# Editing a nanobody against a heavy-metal-associated domain

The target is a heavy-metal-associated domain-containing protein from Gemmatimonadota.

Target sequence: MENLTMNISGMTCGHCVSAVAQALKQLEGVQVEQVQVGTATVAYDPSRASPDQIAQAVESAGYEVRPVQLGRAPQSGAER

Starting nanobody, numbered sequentially: QVQLVESGGGLVRTGGSLRLSCAASGSEISSFNRKWYRQAPGLQREWIATIYSNGRTKYASSVEGRFTGSRENEETVYLYLNNLEPEDTAVYYCEVRLVFEGVSYWGQGTQVTVSS

Co-folded model of the target and the binder:
Amino acid sequence: MENLTMNISGMTCGHCVSAVAQALKQLEGVQVEQVQVGTATVAYDPSRASPDQIAQAVESAGYEVRPVQLGRAPQSGAER
Amino acid sequence: QVQLVESGGGLVRTGGSLRLSCAASGSEISSFNRKWYRQAPGLQREWIATIYSNGRTKYASSVEGRFTGSRENEETVYLYLNNLEPEDTAVYYCEVRLVFEGVSYWGQGTQVTVSS
């Protein structure tokens, strides 16, 4: 299992969090770790799911996924 | 192997209507969200609509109220162009974007020409 963290635009409330979580729970090989306003973290089996398939589930709920912070170096211990 | 094909363009008079189609083939991406863009000669490509896999839609302000998107199935979406104006003349494209792979797939485009 690998972890994926997604930045998600368009989430404004708790109903948005539930919608994203429900969309992610429909995916085979994906375990939802955390969903909150603006972010989601999942564990996934790379033989059964890909990051872009997971992103599409979130986007089909009506939100926009942005990639994790790429190109930042060195990465400090920023959480959340 | 991802292919997108736009169709349904043509010549229409001001006030007319057209239905554009975007068909996607490819094993895992055919159910992905579809974005519609257009590009008039000499201008930058402009986003105009997103049709989500769950049927939800979003529109640019320049076309909202006149254009309507719908999803026929996982592979095919439509864009209905109503009340067309000469300013809508452009090549219309659809896109599927793979955010984490950092690539976009585009069709060849379909020409829409609106005459006065």

All structures here are computer models, and the binding effects are predicted from them rather than measured.

## Step 1

What does N33T + S53T do to the starting nanobody?

The pair is predicted to be neutral and is not kept. In CDR1, T33 retains the backbone hydrogen bond to target Q56 and adds bonds to Q56 and E59. In CDR2, position 53 trades a glancing contact with target S60 for a bond to Q56. The extra bonds bring no evident benefit.

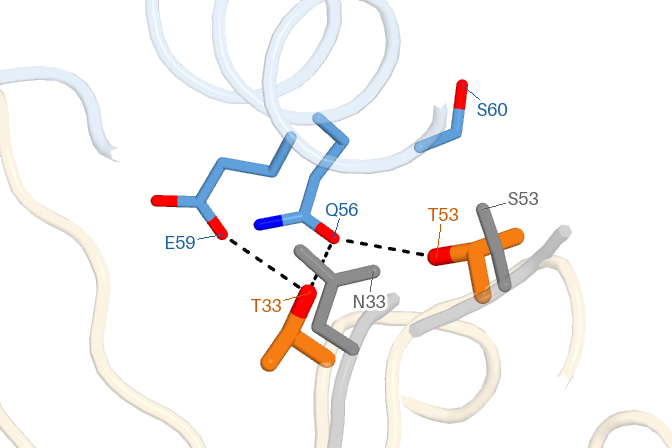
N33T + S53T near target Q56, E59 and S60, with old side chains gray, new ones orange and target residues blue. Throughout, dashed lines are the polar contacts of just the one model drawn; the text follows the consensus of the predictions, so the two can differ.

## Step 2

How does N54S + R56S in CDR2 compare?

Predicted affinity decreases, so the parent sequence stays. The nanobody's N54 rests against target S60 and hydrogen-bonds to its backbone, while R56 grazes target A61 and G62. Serines may be too short here, but the variant cannot be placed reliably enough to tell.

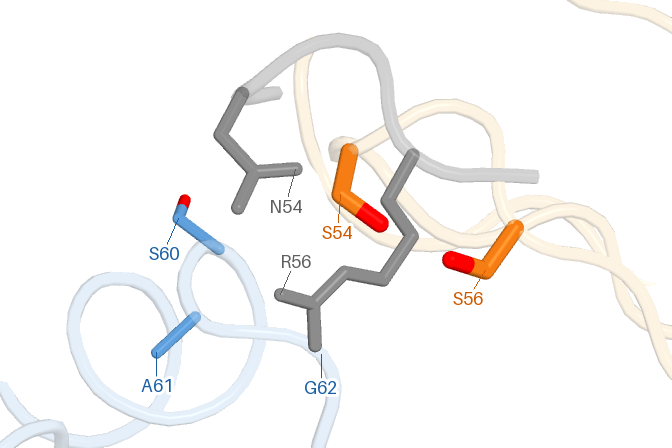
N54S + R56S near target S60, A61 and G62.

## Step 3

What follows from F32R + Y52T + V99P + E101S?

These edits are expected to enhance affinity and give a new parent sequence. R32 replaces aromatic packing with a salt bridge to target E59 and a hydrogen bond to target D52's backbone, still touching Q56. S101 removes a negative charge beside D52 and hydrogen-bonds to it. Both plausibly suit this acidic surface.

The nanobody also shifts. T52 meets target G62 instead of E59 and S60, and P99 lies against target A55 and V65 instead of R66 and P67. Binder N33 exchanges its bond to target Q56 for bonds to E59 and Y63. No single edit can be credited from this comparison.

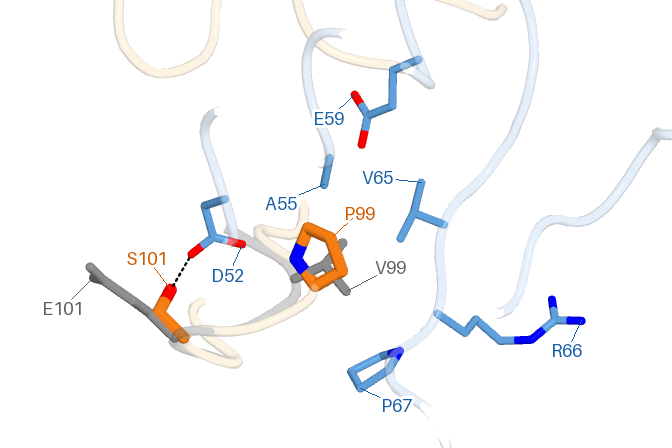
V99P + E101S near target D52, A55, E59, V65, R66 and P67.

## Step 4

How does the nanobody respond to R32E + N54Q?

With a large predicted loss, the pair is discarded. No reliable binding arrangement emerges. E32 reverses the charge that pairs with target E59, making repulsion likely, and the longer Q54 may disrupt N54's hydrogen bond to the backbone of target A61.

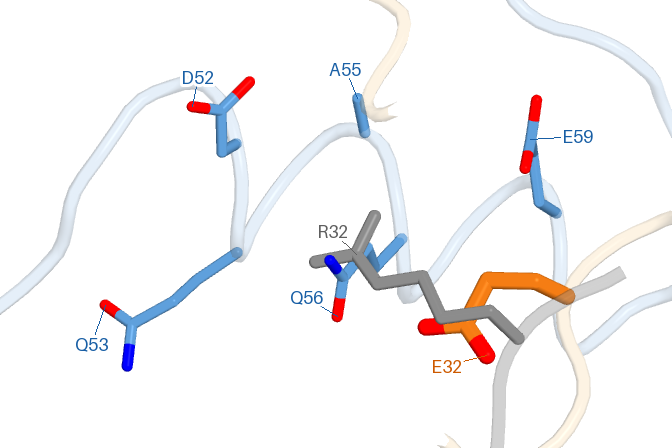
R32E near target D52, Q53, A55, Q56 and E59.

## Step 5

What about R32F alone?

This reversion is predicted to be deleterious, so R32 stays. F32 packs against target D52 and Q56 but supplies neither the E59 salt bridge nor the bond to D52's backbone. The nanobody shifts and its R97 pairs with E59, apparently without compensating. This single edit suggests that arginine's charge and hydrogen bonding matter at position 32.

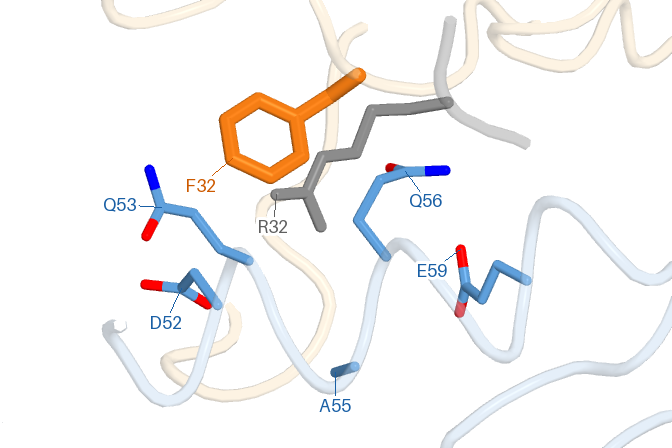
R32F near target D52, Q53, A55, Q56 and E59.

## Step 6

What is the effect of S30R + R32F + T52F + R97S?

The combination is expected to reduce affinity and is dropped. F32 again lacks the salt bridge, and F52 only brushes target G62 and E64, where T52 packs against G62. Binder N54 and R56 lose contacts with target A61 and G62. Neither R30 nor S97 engages the target steadily. R32F probably contributes, given step 5, but the other edits' shares are unknown.

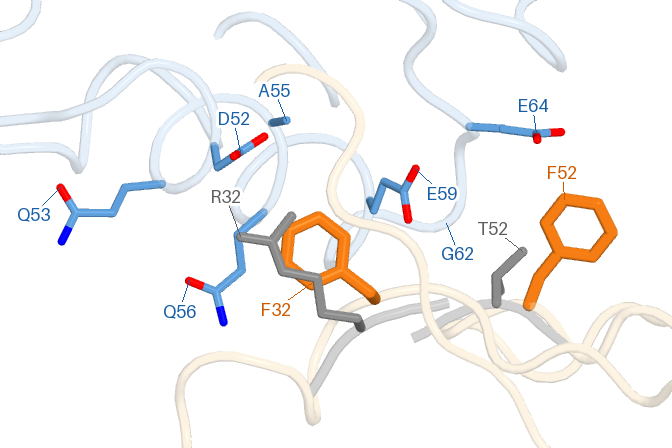
R32F + T52F near target D52, Q53, A55, Q56, E59, G62 and E64.

## Step 7

Does S53A + E95F change the prediction?

Predicted affinity increases, and this becomes the parent sequence. The nanobody repositions, with A53 packing against target E59, which S53 only grazes. Position 95 has no lasting target contact before or after. Removing its negative charge might help near an acidic target, but the contacts leave the gain largely unexplained.

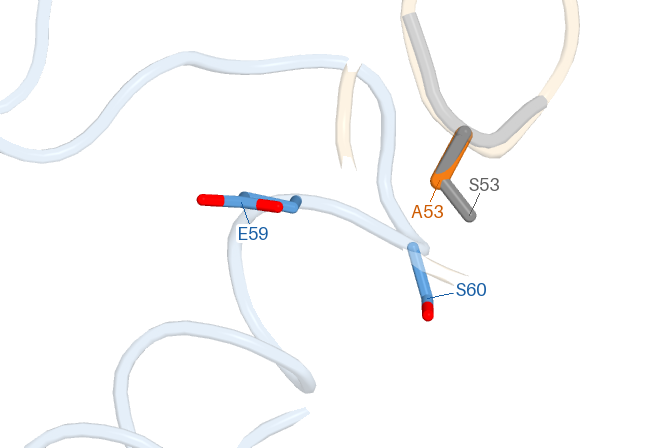
S53A near target E59 and S60.

## Step 8

What does L98T in CDR3 do?

Predicted affinity is essentially unchanged, and L98 is retained. Both side chains only skim target D52, which probably explains why a smaller, more polar residue is tolerated.

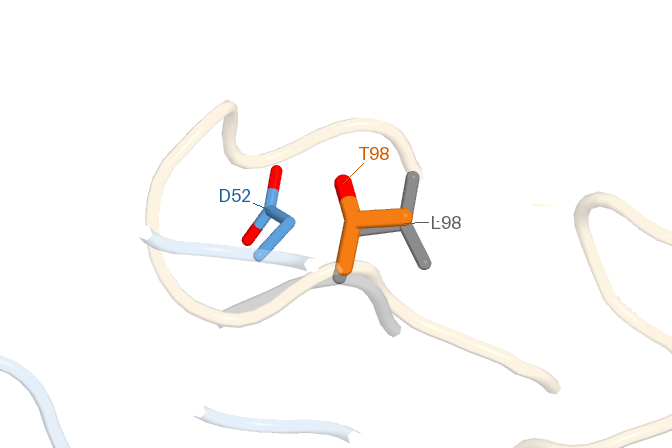
L98T near target D52.

## Step 9

How does T52S + N54S fare?

It brings a predicted loss and is set aside. S52 lacks threonine's methyl group and loosens the contact with target G62. S54 gives up packing against target S60 and the hydrogen bond to A61's backbone. CDR2 seems to lose its close fit, despite new CDR3 contacts with target P67 and V68.

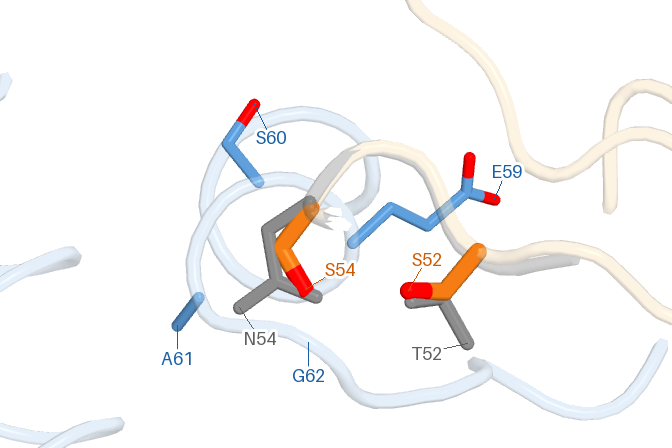
T52S + N54S near target E59, S60, A61 and G62.

## Step 10

What happens with A53F + K58Y?

Predicted affinity falls, leaving the parent sequence in place. F53 lies against target S60 instead of E59. Y58 replaces lysine's salt bridge to target E79 with a hydrogen bond to the backbone of target G62. Either the added bulk or the lost charge pair could be responsible.

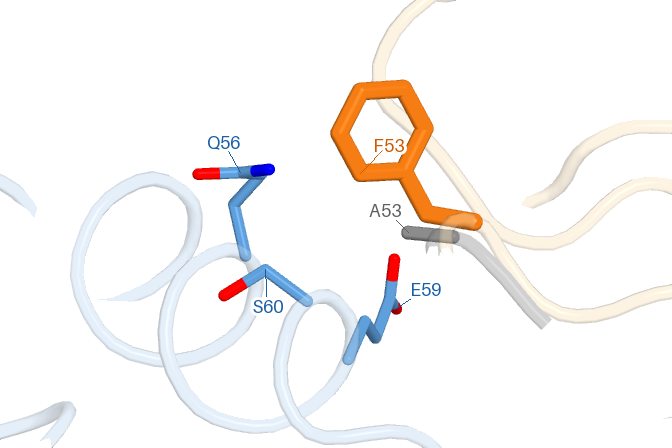
A53F near target Q56, E59 and S60.

## Step 11

Where does K58H + F100G lead?

It is expected to reduce affinity sharply and is not adopted. The variant has no dependable placement. In the parent sequence, F100 of CDR3 nestles among target L4, M6, P51, D52, A55, V65 and P67. Glycine would leave this mostly hydrophobic site empty, while the largely uncharged histidine is a poor substitute for K58 opposite target E79. Both may contribute.

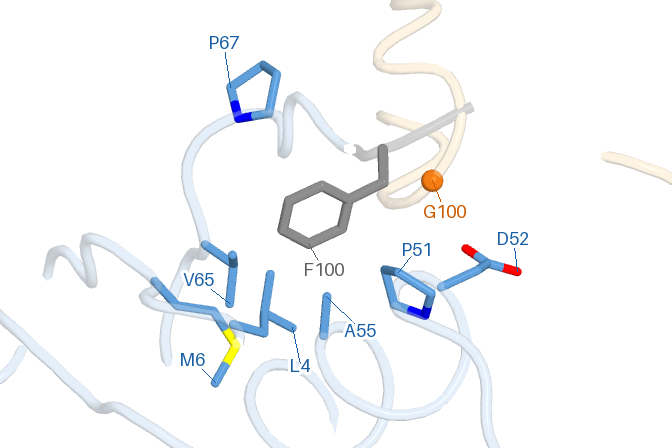
F100G near target L4, M6, P51, D52, A55, V65 and P67.

## Step 12

What comes of T50I + P99L?

Predicted affinity drops steeply, so neither edit is kept. I50 lacks the hydroxyl that bonds T50 to target E79. L99 leaves target A55, packs along V65, R66 and P67, and makes a backbone bond to D52. Binder R32 swaps its hydrogen bond to D52's backbone for a salt bridge with that residue. Losing the hydroxyl or proline's rigidity may outweigh these new contacts.

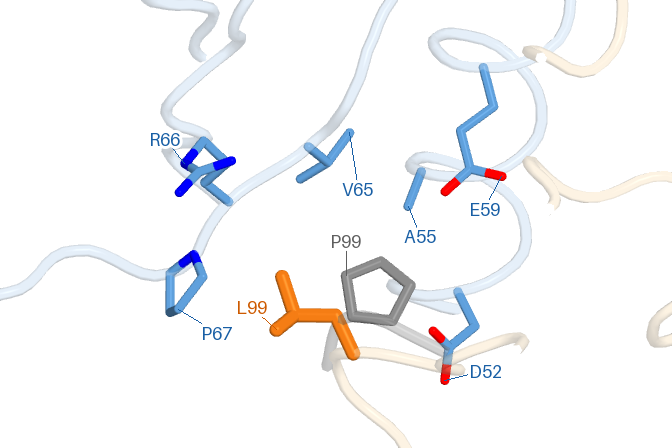
P99L near target D52, A55, E59, V65, R66 and P67.

## Step 13

How does R32I + S101L compare with the parent sequence?

The pair is predicted to be strongly deleterious and is abandoned. The model finds no convincing arrangement. Isoleucine cannot reproduce R32's salt bridge to target E59, and leucine lacks the hydroxyl that S101 offers target D52. Hydrophobic side chains probably suit these acidic partners poorly.

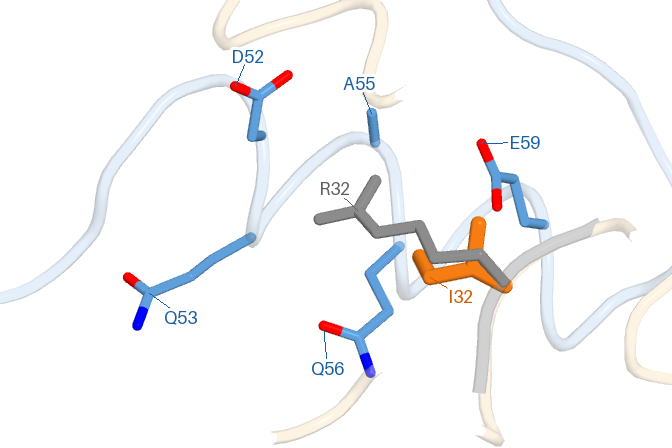
R32I near target D52, Q53, A55, Q56 and E59, with the variant overlaid on the parent sequence's pose.

## Step 14

What does S31R + G102L do?

It yields a predicted gain and is carried forward. Where S31 hydrogen-bonds to target Q56, R31 makes a backbone bond and packs against it. L102 reaches target P67 and Q69, whereas glycine has no steady contact. Binder P99 gains a backbone-to-backbone bond with target V68, and R97 packs against P67. A more extensive CDR3 contact may explain the gain, though neither edit is tested alone.

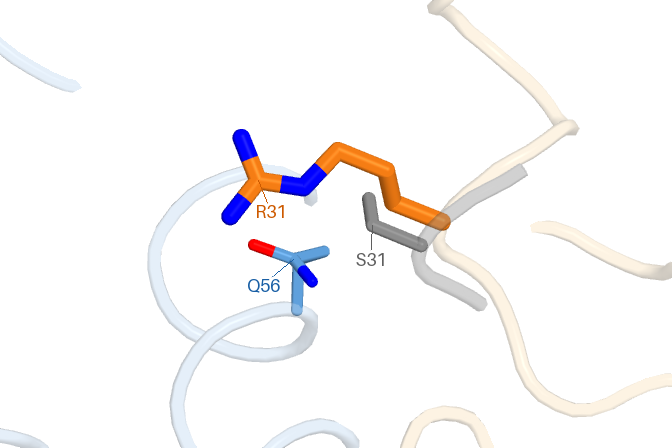
S31R near target Q56.

## Step 15

What is the effect of R97L in CDR3?

The edit is predicted to be beneficial and joins the parent sequence. Both side chains pack against target P67, and binder R31 actually loses its packing against target Q56, so the contacts do not explain the gain. Leucine may simply be a better partner for the nonpolar proline ring.

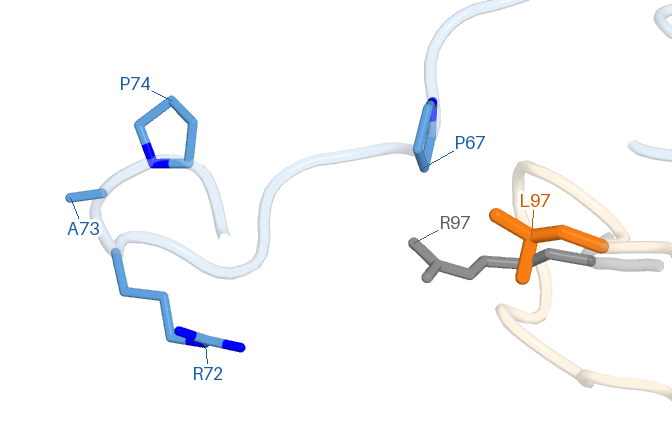
R97L near target P67, R72, A73 and P74.

## Step 16

How does K35M + N54D fare?

The predicted loss is large, and the parent sequence stands. M35 gives up K35's salt bridges to target E64 and E79. D54 touches target G62 but loses the bond to A61's backbone, probably because aspartate lacks asparagine's side-chain hydrogen donor. Binder R31 also loses its bond to target Q56. Both edits make the nanobody more negative, which likely counts against it here.

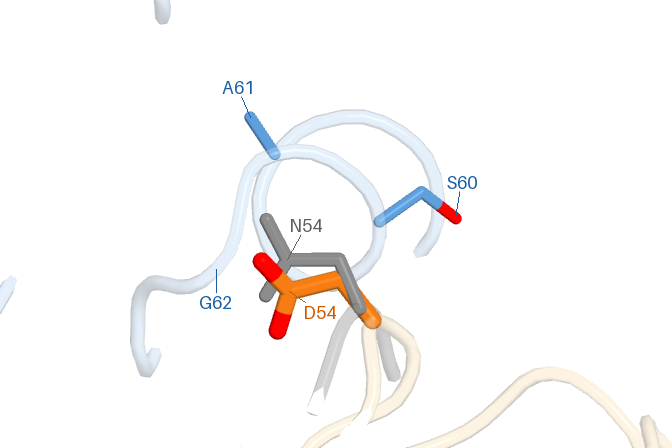
N54D near target S60, A61 and G62.

## What the predictions favor

The best design comes from step 15 and carries S31R + F32R + Y52T + S53A + E95F + R97L + V99P + E101S + G102L. Its interface is confidently modelled, and its predicted affinity is far above that of the starting nanobody.

Final sequence: QVQLVESGGGLVRTGGSLRLSCAASGSEISRRNRKWYRQAPGLQREWIATITANGRTKYASSVEGRFTGSRENEETVYLYLNNLEPEDTAVYYCFVLLPFSLVSYWGQGTQVTVSS

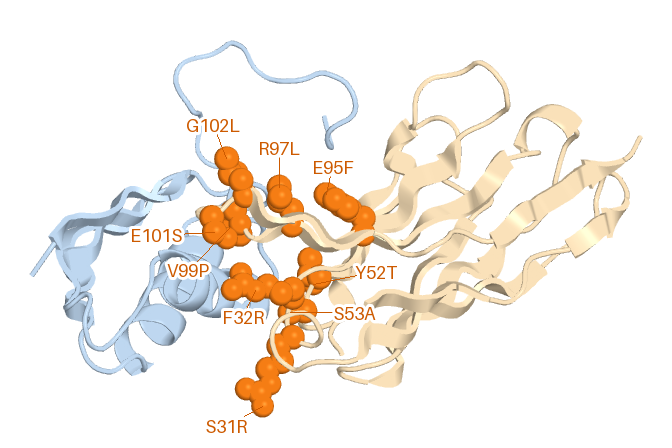
The final complex, with the target pale blue, the binder pale orange and side chains that differ from the start as orange spheres.

The predictions favor positive charges and hydrogen-bond donors opposite the target's acids: binder R32 at E59, K35 at E64 and E79, K58 and T50 at E79, and S101 at D52. In CDR2, they favor compact T52 and A53, with N54 and R56 bonding to the target backbone at A61 and G62.

In CDR3, they favor nonpolar packing. F100 fills the site around target L4, M6, P51, A55 and V65, with P99 alongside, while L97 and L102 cover target P67.

Only the preferences for R32 and L97 rest on single edits, so the others are less certain. The predictions argue against adding negative charge near the target's acids, replacing their polar partners with hydrophobic residues, shortening N54 or removing the F100 ring.